Editing an antibody Fv against a DUF6457 domain-containing protein

The target is a DUF6457 domain-containing protein: MRGDETEKMAAMNRWLDAVCAELEVDRSVMDANSAALLRLISDVAHGPSRPGAPLTAFLVGLAGASAPGPAAPAVGERIEKVSRLVESWPGAGAPA

Starting heavy (HC) and light (LC) chains, each numbered sequentially: VH: EVKLVESGEGLVKPGGSLKLSCAASGFTLEDSYSSWVRQTPEKRLDWVAYIGRSRNLTYYADTVKGRFTISRDNARNTLYLQMSSLKSEDTAMYYCTRDEGYYIDDEDSVWGTGTTVTVSS VL: DIVMTQSQKFMSTSVGDRVSVTCKASQNLDDDVAWYQQKSGQSPKVVIYSASSRYSGVPDRFTGSGSGTDFTLTISNVQSEDLAEYFCHQDFSQPYTFGGGTKLEIK

Here is the predicted structure of the unmutated complex.
């Protein structure tokens, strides 16, 4: 059985506060993107690759940090880009 | 209460068609990851087809590609499996399933009670 | 496709015994393996997920172990209600696949 979703979100946010403090990362990138990123890695895990899900999140962050301009929208745009890749990914049901 | 209820059982001849339905209650299919899984008379479990949160994200087992189509009607909260060009090896109990949640989602895996498809001459 | 092999088709045991059902994967799956129990006339139900985590309501006499390619479901102090067929299943990547099943018979 999985735990209470509300308590899990609160624990997650306390953890992310600590990680951001340790790494000196502005919390705003997570405030803007965490919901969309969690949805993306869920879609990756249920479709293309379960182990690929956390690694996809890492690559989105890496690409977003390398982009010119503010990190929060850059990460958001990469989330959407990878989401489209997931939707077009060839699977077991892809036409021959 | 979370439930999946299949319907559409039938006896069909080889080459025929049949459409299965799966009504979901207690949760929204559009927010979930759903599959059809079948169990052959020899009790082997075969995953058949998958649909993600987007109705465009679908996967099929090689043995059913081009013959079966999984789809979802979000307004009716109902999953479908359109089967065509049926073969005797498609004879099975067909289950509708919802995958368990990932990470922070609390949703458990859910299986329906199954519906029977028999393909014979 | 990832092949899940359960080399034991049948196992006989007695109430109170300890039994282990094994499953071998054709590639490394980390811990992305589940175990299903199916009693006669019922749909399958998951008892173990992520190789070793018990689903709610599953007795603690059921334990899952292993990672990578070799996975084991162990039932301690077997009870008569444990009569069932047991399947391993991988959710590492699509297409998801099942083992061939192991039917546990209780004398």
């Amino acid at each position: 059985m999985r735990g209470d979703e509300t308590e899990k979100m609160a624990a997650m946010n306390r953890w992310l506060d600590a990680v951001c403090a340790e790494l000196e990362v502005d919390r705003s990138v997570m405030d803007a993107n965490s919901a969309a990123l969690l949805r993306l890695i869920s879609d990756v895990a249920h479709g293309p690759s379960r182990p690929g899900a956390p690694l996809t999140a890492f690559l989105v962050g890496l690409a977003g940090a390398s982009a010119p301009g503010p990190a929060a929208p850059a990460v958001g745009e990469r989330i959407e880009k990878v989401s489209r890749l997931v939707e077009s990914w060839p699977g077991a049901g892809a036409p021959a | 209460e979370v439930k999946l209820v299949e319907s559409g059982e039938g006896l069909v001849k080889p080459g025929g068609s049949l459409k299965l339905s799966c009504a979901a209650s207690g949760f929204t299919l559009e927010d979930s990851y759903s599959s059809w899984v079948r169990q052959t008379p020899e009790k082997r479990l075969d995953w058949v087809a998958y649909i993600g949160r987007s109705r465009n994200l679908t996967y099929y087992a090689d043995t059913v590609k081009g013959r079966f189509t999984i789809s979802r009607d979000n307004a009716r909260n109902t999953l479908y499996l359109q089967m065509s060009s049926l073969k005797s090896e498609d004879t099975a109990m067909y289950y509708c399933t919802r995958d368990e949640g990932y990470y922070i989602d609390d949703e458990d895996s859910v299986w329906g009670t199954g519906t029977t498809v028999t393909v014979s001459s | 496709d990832i092949v899940m092999t359960q080399s034991q088709k049948f196992m006989s045991t007695s109430v109170g015994d300890r039994v282990s059902v094994t499953c071998k994967a054709s590639q490394n799956l980390d811990d992305d393996v589940a175990w299903y129990q199916q009693k006669s006339g019922q749909s399958p139900k998951v008892v173990i997920y992520s190789a070793s985590s018990r689903y709610s309501g599953v007795p603690d006499r059921f334990t899952g172990s292993g990672s990578g390619t070799d996975f084991t479901l162990t039932i301690s102090n077997v009870q008569s209600e444990d009569l069932a067929e047991y399947f391993c299943h991988q959710d590492f990547s699509q297409p998801y696949t099942f083992g061939g099943g192991t039917k546990l018979e209780i004398k």

All structures and outcomes here are computed predictions, not measurements.

Q: How does LC D32S change predicted affinity?

A: It holds about steady, so the starting design stays. The CDR-L1 aspartate rests against target R50, while serine only grazes it, suggesting that this contact contributes little.

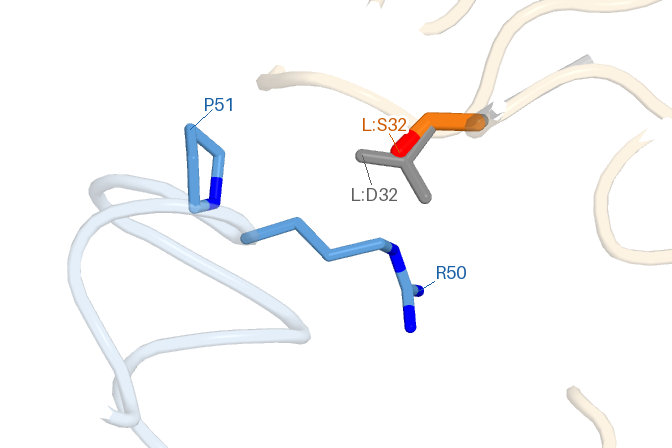
LC D32S near target R50 and P51, with the old side chain gray, the new one orange and target residues blue. In every panel, a dashed line is a polar contact in that particular model; the description keeps to bonds found in a majority of the models.

Q: Do HC Y33R, G101W and D105E together improve, impair or maintain binding?

A: They likely impair it and are dropped. In CDR-H1, Y33 hydrogen-bonds to target S42 and D43; in CDR-H3, G101 skims target H46 and D105 sits near the like-charged target E5. The variant cannot be placed reliably, leaving the cause open.

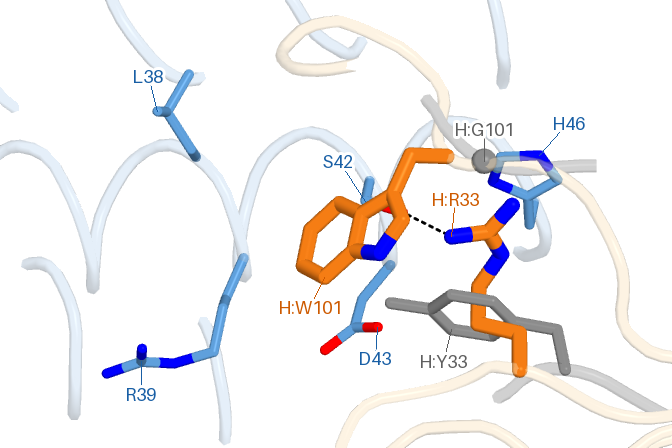
HC Y33R and G101W with target S42, D43 and H46.

Q: With HC D108T plus LC D30L and D32S, is binding expected to be less or more avid?

A: More avid, by prediction, making this the best design so far. LC L30 packs against target P51, which aspartate hardly reached, and HC T108 gives up a faint contact with target R2. Leucine suits proline's nonpolar ring, and D32S alone was neutral, but this step isolates no edit.

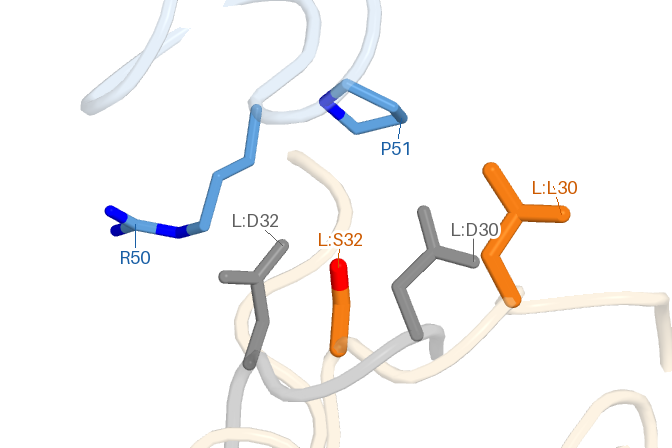
LC D30L and D32S with target R50 and P51.

Q: True or false: HC Y33Q, S54I and T58S weaken predicted binding relative to the best design so far.

A: True, and greatly, so they are discarded. They replace the ring lying against target S42, D43 and H46, a serine hydrogen-bonded to target E87, and a threonine bonded to the backbone of target G93. No dependable structure emerges to show which change matters.

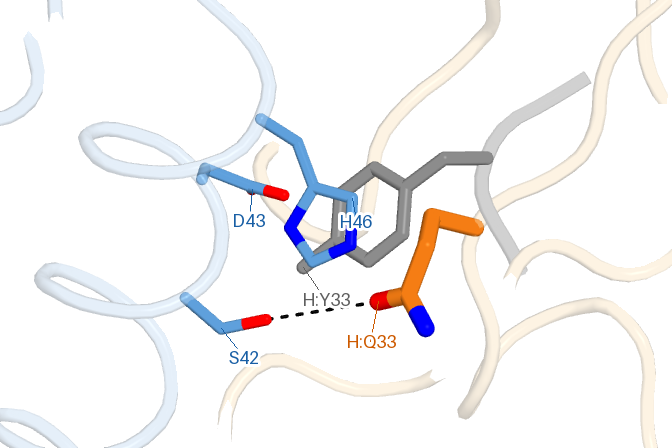
HC Y33Q with target S42, D43 and H46.

Q: What does HC D99E do to predicted affinity?

A: It falls, and aspartate stays. Both acids rest against target H46, but HC T58 loses its backbone-to-backbone bond with target G93, and HC Y59 leaves target A92. The longer side chain may disturb the fit in these surroundings.

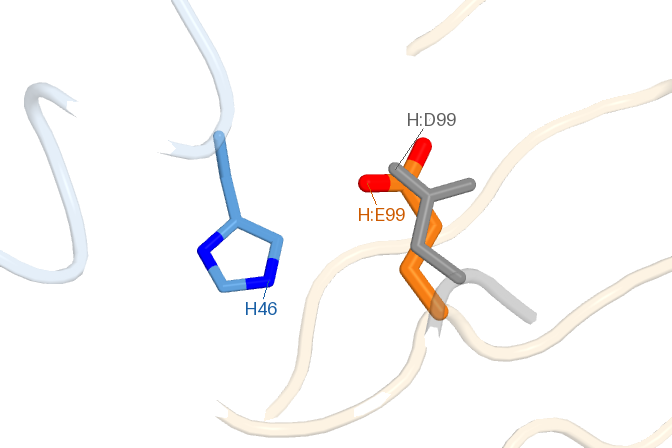
HC D99E with target H46.

Q: Would you expect LC S93N to improve, impair or maintain binding?

A: It likely impairs binding and is set aside. The CDR-L3 serine brushes target G47, P48 and S49. A larger residue may crowd this turn, though the variant's placement is too uncertain to tell.

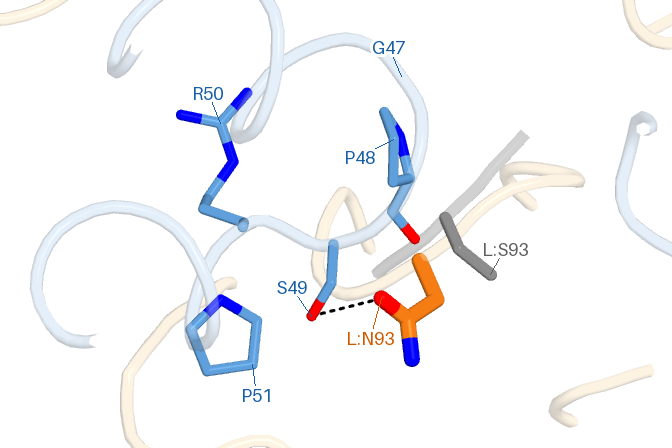
LC S93N with target G47 through P51.

Q: Should the LC Y96R variant bind less or more avidly than the best design so far?

A: About equally, by prediction, so tyrosine stays. Arginine keeps this CDR-L3 position's hydrogen bond to the backbone of target H46 and loses the one to target R50, at no apparent net cost.

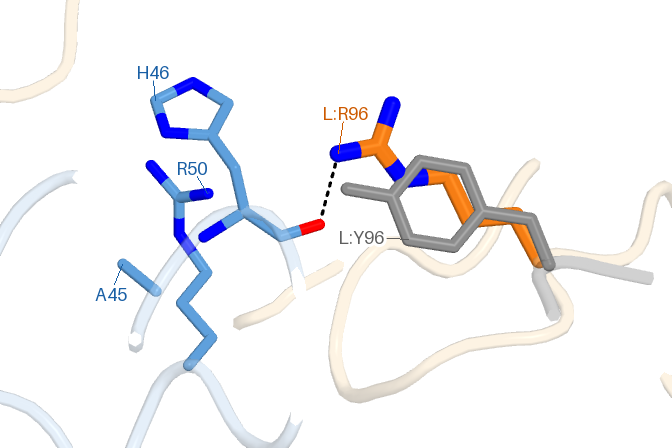
LC Y96R with target A45, H46 and R50.

Q: True or false: HC E100D and G101N with LC S32G loosen predicted binding.

A: True, and none is kept. HC D100 retains the backbone bond to target H46, and HC N101 adds a hydrogen bond to target S42. However, LC G32 has no steady contact, and CDR-H2 loses bonds to target E87 and G93. These losses may outweigh the local gain.

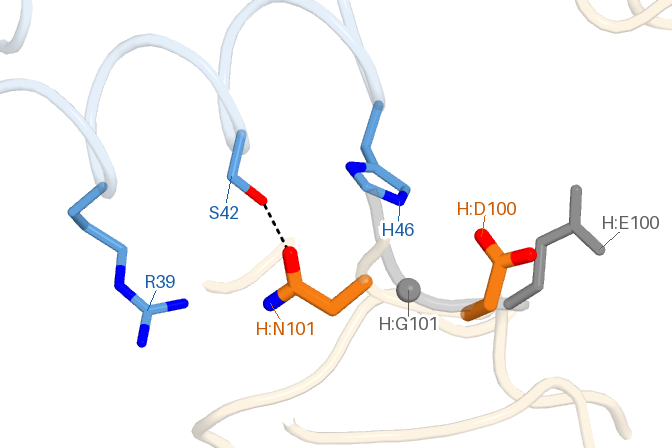
HC E100D and G101N with target R39, S42 and H46.

Q: How does predicted affinity respond to HC T58I and D106T with LC Y96H?

A: It falls, so all three are dropped. HC I58 keeps only the backbone-to-backbone bond with target G93. HC T106 trades a salt bridge with target K8 for a hydrogen bond to target E5, and the shorter LC H96 loses the bonds to target H46 and R50. Any of these could contribute.

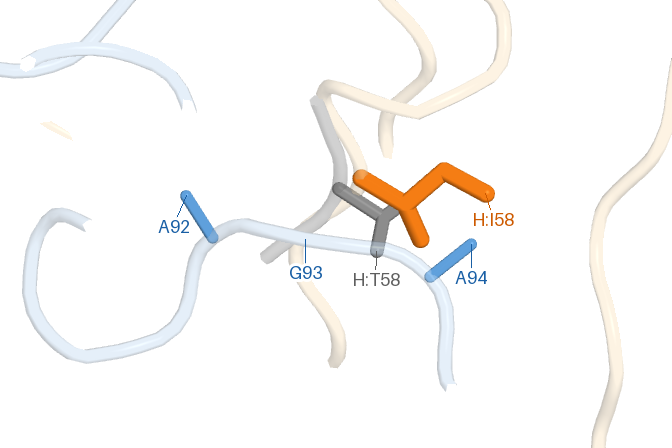
HC T58I with target A92, G93 and A94.

Q: Do HC L57N, D99E and E100M improve, impair or maintain binding?

A: They likely improve it, giving the new best design so far. In CDR-H2, N57 hydrogen-bonds to the backbone of target V86, where leucine only packed. HC E99 now hydrogen-bonds to target H46, while HC M100 loses its backbone bond to that histidine. D99E alone hurt, so its value may depend on its neighbors, or the other edits may compensate.

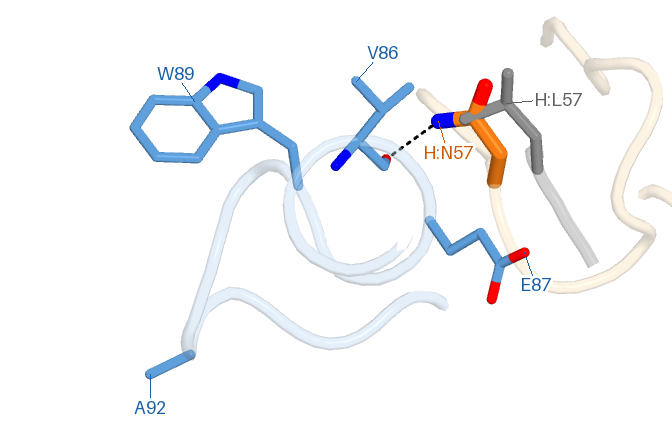
HC L57N with target V86, E87 and W89.

Q: With HC S54K plus LC D91W and S93V, should binding be less or more avid?

A: Less avid in the model, so they are rejected. LC W91 still lies against target R50 but cannot form aspartate's salt bridge, a plausible though unisolated cause. HC K54 touches target E87 without gaining a salt bridge, and LC V93 only grazes target P48.

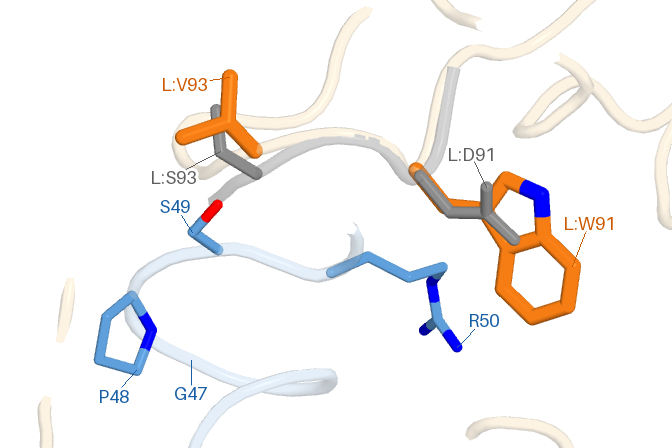
LC D91W and S93V with target G47 through R50.

Q: True or false: HC Y33N weakens predicted binding.

A: True, by a large margin, and tyrosine stays. No reliable complex is modelled, but asparagine is probably too short to reproduce both the packing against target H46 and the hydrogen bonds to target S42 and D43.

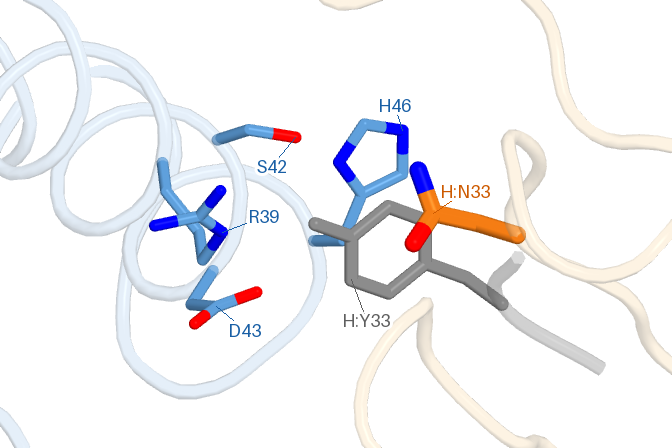
HC Y33N with target S42, D43 and H46.

Q: What happens to predicted affinity with HC N56R, Y59W and Y102S?

A: It holds roughly steady, and the edits are not kept. HC R56 gains a salt bridge with target E87, and HC W59 extends over target P48 and G91. HC S102 exchanges tyrosine's packing against target I41, S42 and A45 for hydrogen bonds to target S42, H46 and R50. Gains and losses may cancel.

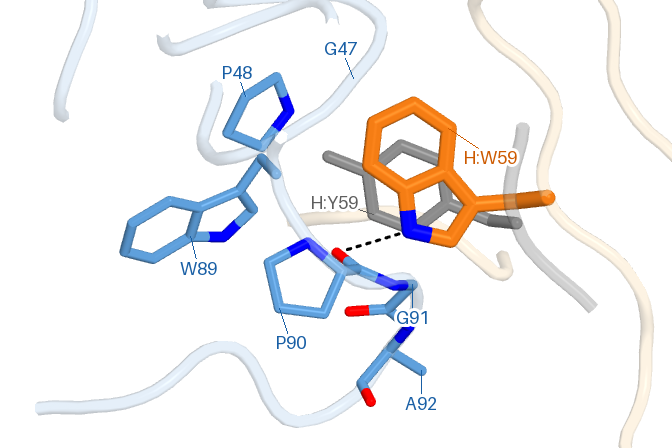
HC Y59W with target G47, P48, W89, P90 and G91.

Q: Would HC Y33V improve, impair or maintain binding?

A: It likely impairs binding severely and is discarded. The bound arrangement is uncertain, but valine has neither the ring nor the hydroxyl that tyrosine offers target S42, D43 and H46. A small nonpolar group appears insufficient.

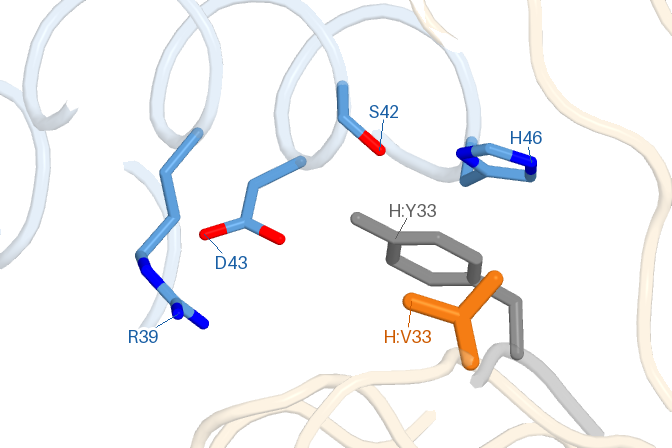
HC Y33V with target S42, D43 and H46.

Q: Should the HC G101I variant bind less or more avidly than the best design so far?

A: Less avidly, by prediction, so glycine stays. Isoleucine only skims target S42 and H46. Hydrogen bonds appear nearby while LC Q94 loses one to target G47, so the contacts give no clear explanation. CDR-H3 may need glycine's flexibility.

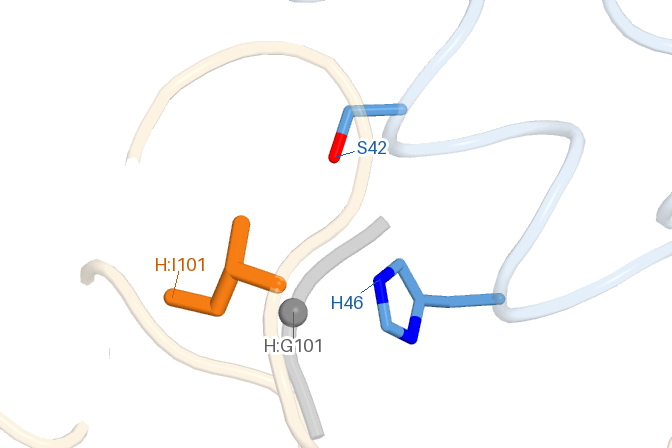
HC G101I with target S42 and H46.

Q: True or false: HC Y33F and Y50H with LC S32K loosen predicted binding.

A: True, and sharply, so none is kept. Lacking the hydroxyl, HC F33 still packs against target D43 and H46 but loses the hydrogen bonds to target S42 and D43. HC H50 loses target G47, LC K32 finds no steady partner, and the binder shifts. This fits a role for the hydroxyl without isolating it.

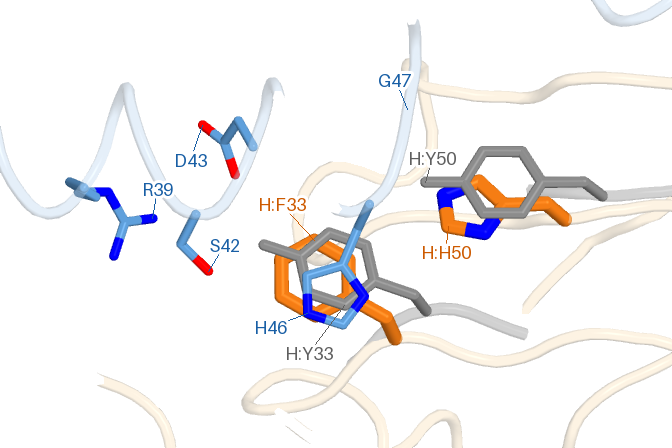
HC Y33F and Y50H with target S42, D43, H46 and G47.

Q: How does LC Y96R change the predicted affinity of the best design so far?

A: It rises, and the edit is kept. Arginine again holds the backbone of target H46 and gives up the bond to target R50, so these contacts do not explain the gain. The edit was neutral before HC L57N, D99E and E100M, suggesting that context matters.

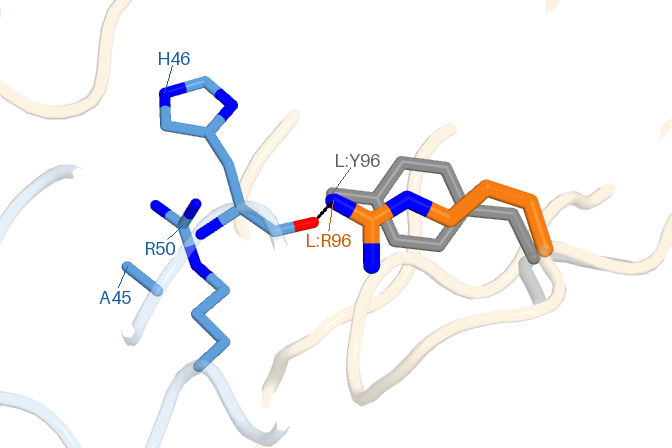
LC Y96R with target A45, H46 and R50.

The overall best design carries HC L57N, D99E, E100M and D108T with LC D30L, D32S and Y96R. It is predicted to bind far better than the start, with moderate confidence in its interface.

Final sequences: VH: EVKLVESGEGLVKPGGSLKLSCAASGFTLEDSYSSWVRQTPEKRLDWVAYIGRSRNNTYYADTVKGRFTISRDNARNTLYLQMSSLKSEDTAMYYCTREMGYYIDDETSVWGTGTTVTVSS VL: DIVMTQSQKFMSTSVGDRVSVTCKASQNLLDSVAWYQQKSGQSPKVVIYSASSRYSGVPDRFTGSGSGTDFTLTISNVQSEDLAEYFCHQDFSQPRTFGGGTKLEIK

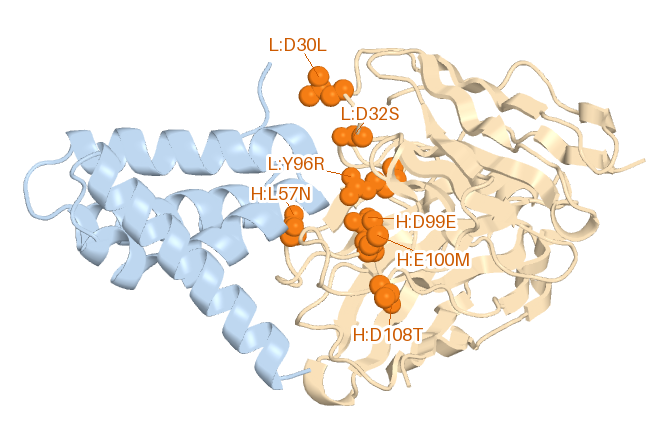
The final complex, with the target pale blue, the binder pale orange and changed side chains as orange spheres.

Against the helix bearing target S42, D43 and H46, the predictions most clearly favor HC Y33, which combines ring packing with hydrogen bonding. Around it, HC R53 pairs with target D43, HC Y50 covers target H46 and G47, and HC Y102 and Y103 lie along the helix. Polar partners also feature: HC E99 for target H46, LC Q94 and R96 for that residue's backbone, and HC N57 for the backbone of target V86.

At target R50 and P51, the predictions favor an acid, LC D91, for the arginine and nonpolar side chains, LC L30 and F92, for the proline. Support for HC N57 and E99 and for LC L30 and D91 comes only from grouped edits. The predictions argue against replacing HC Y33, enlarging HC G101 or LC S93, or assuming that extra contacts mean tighter binding.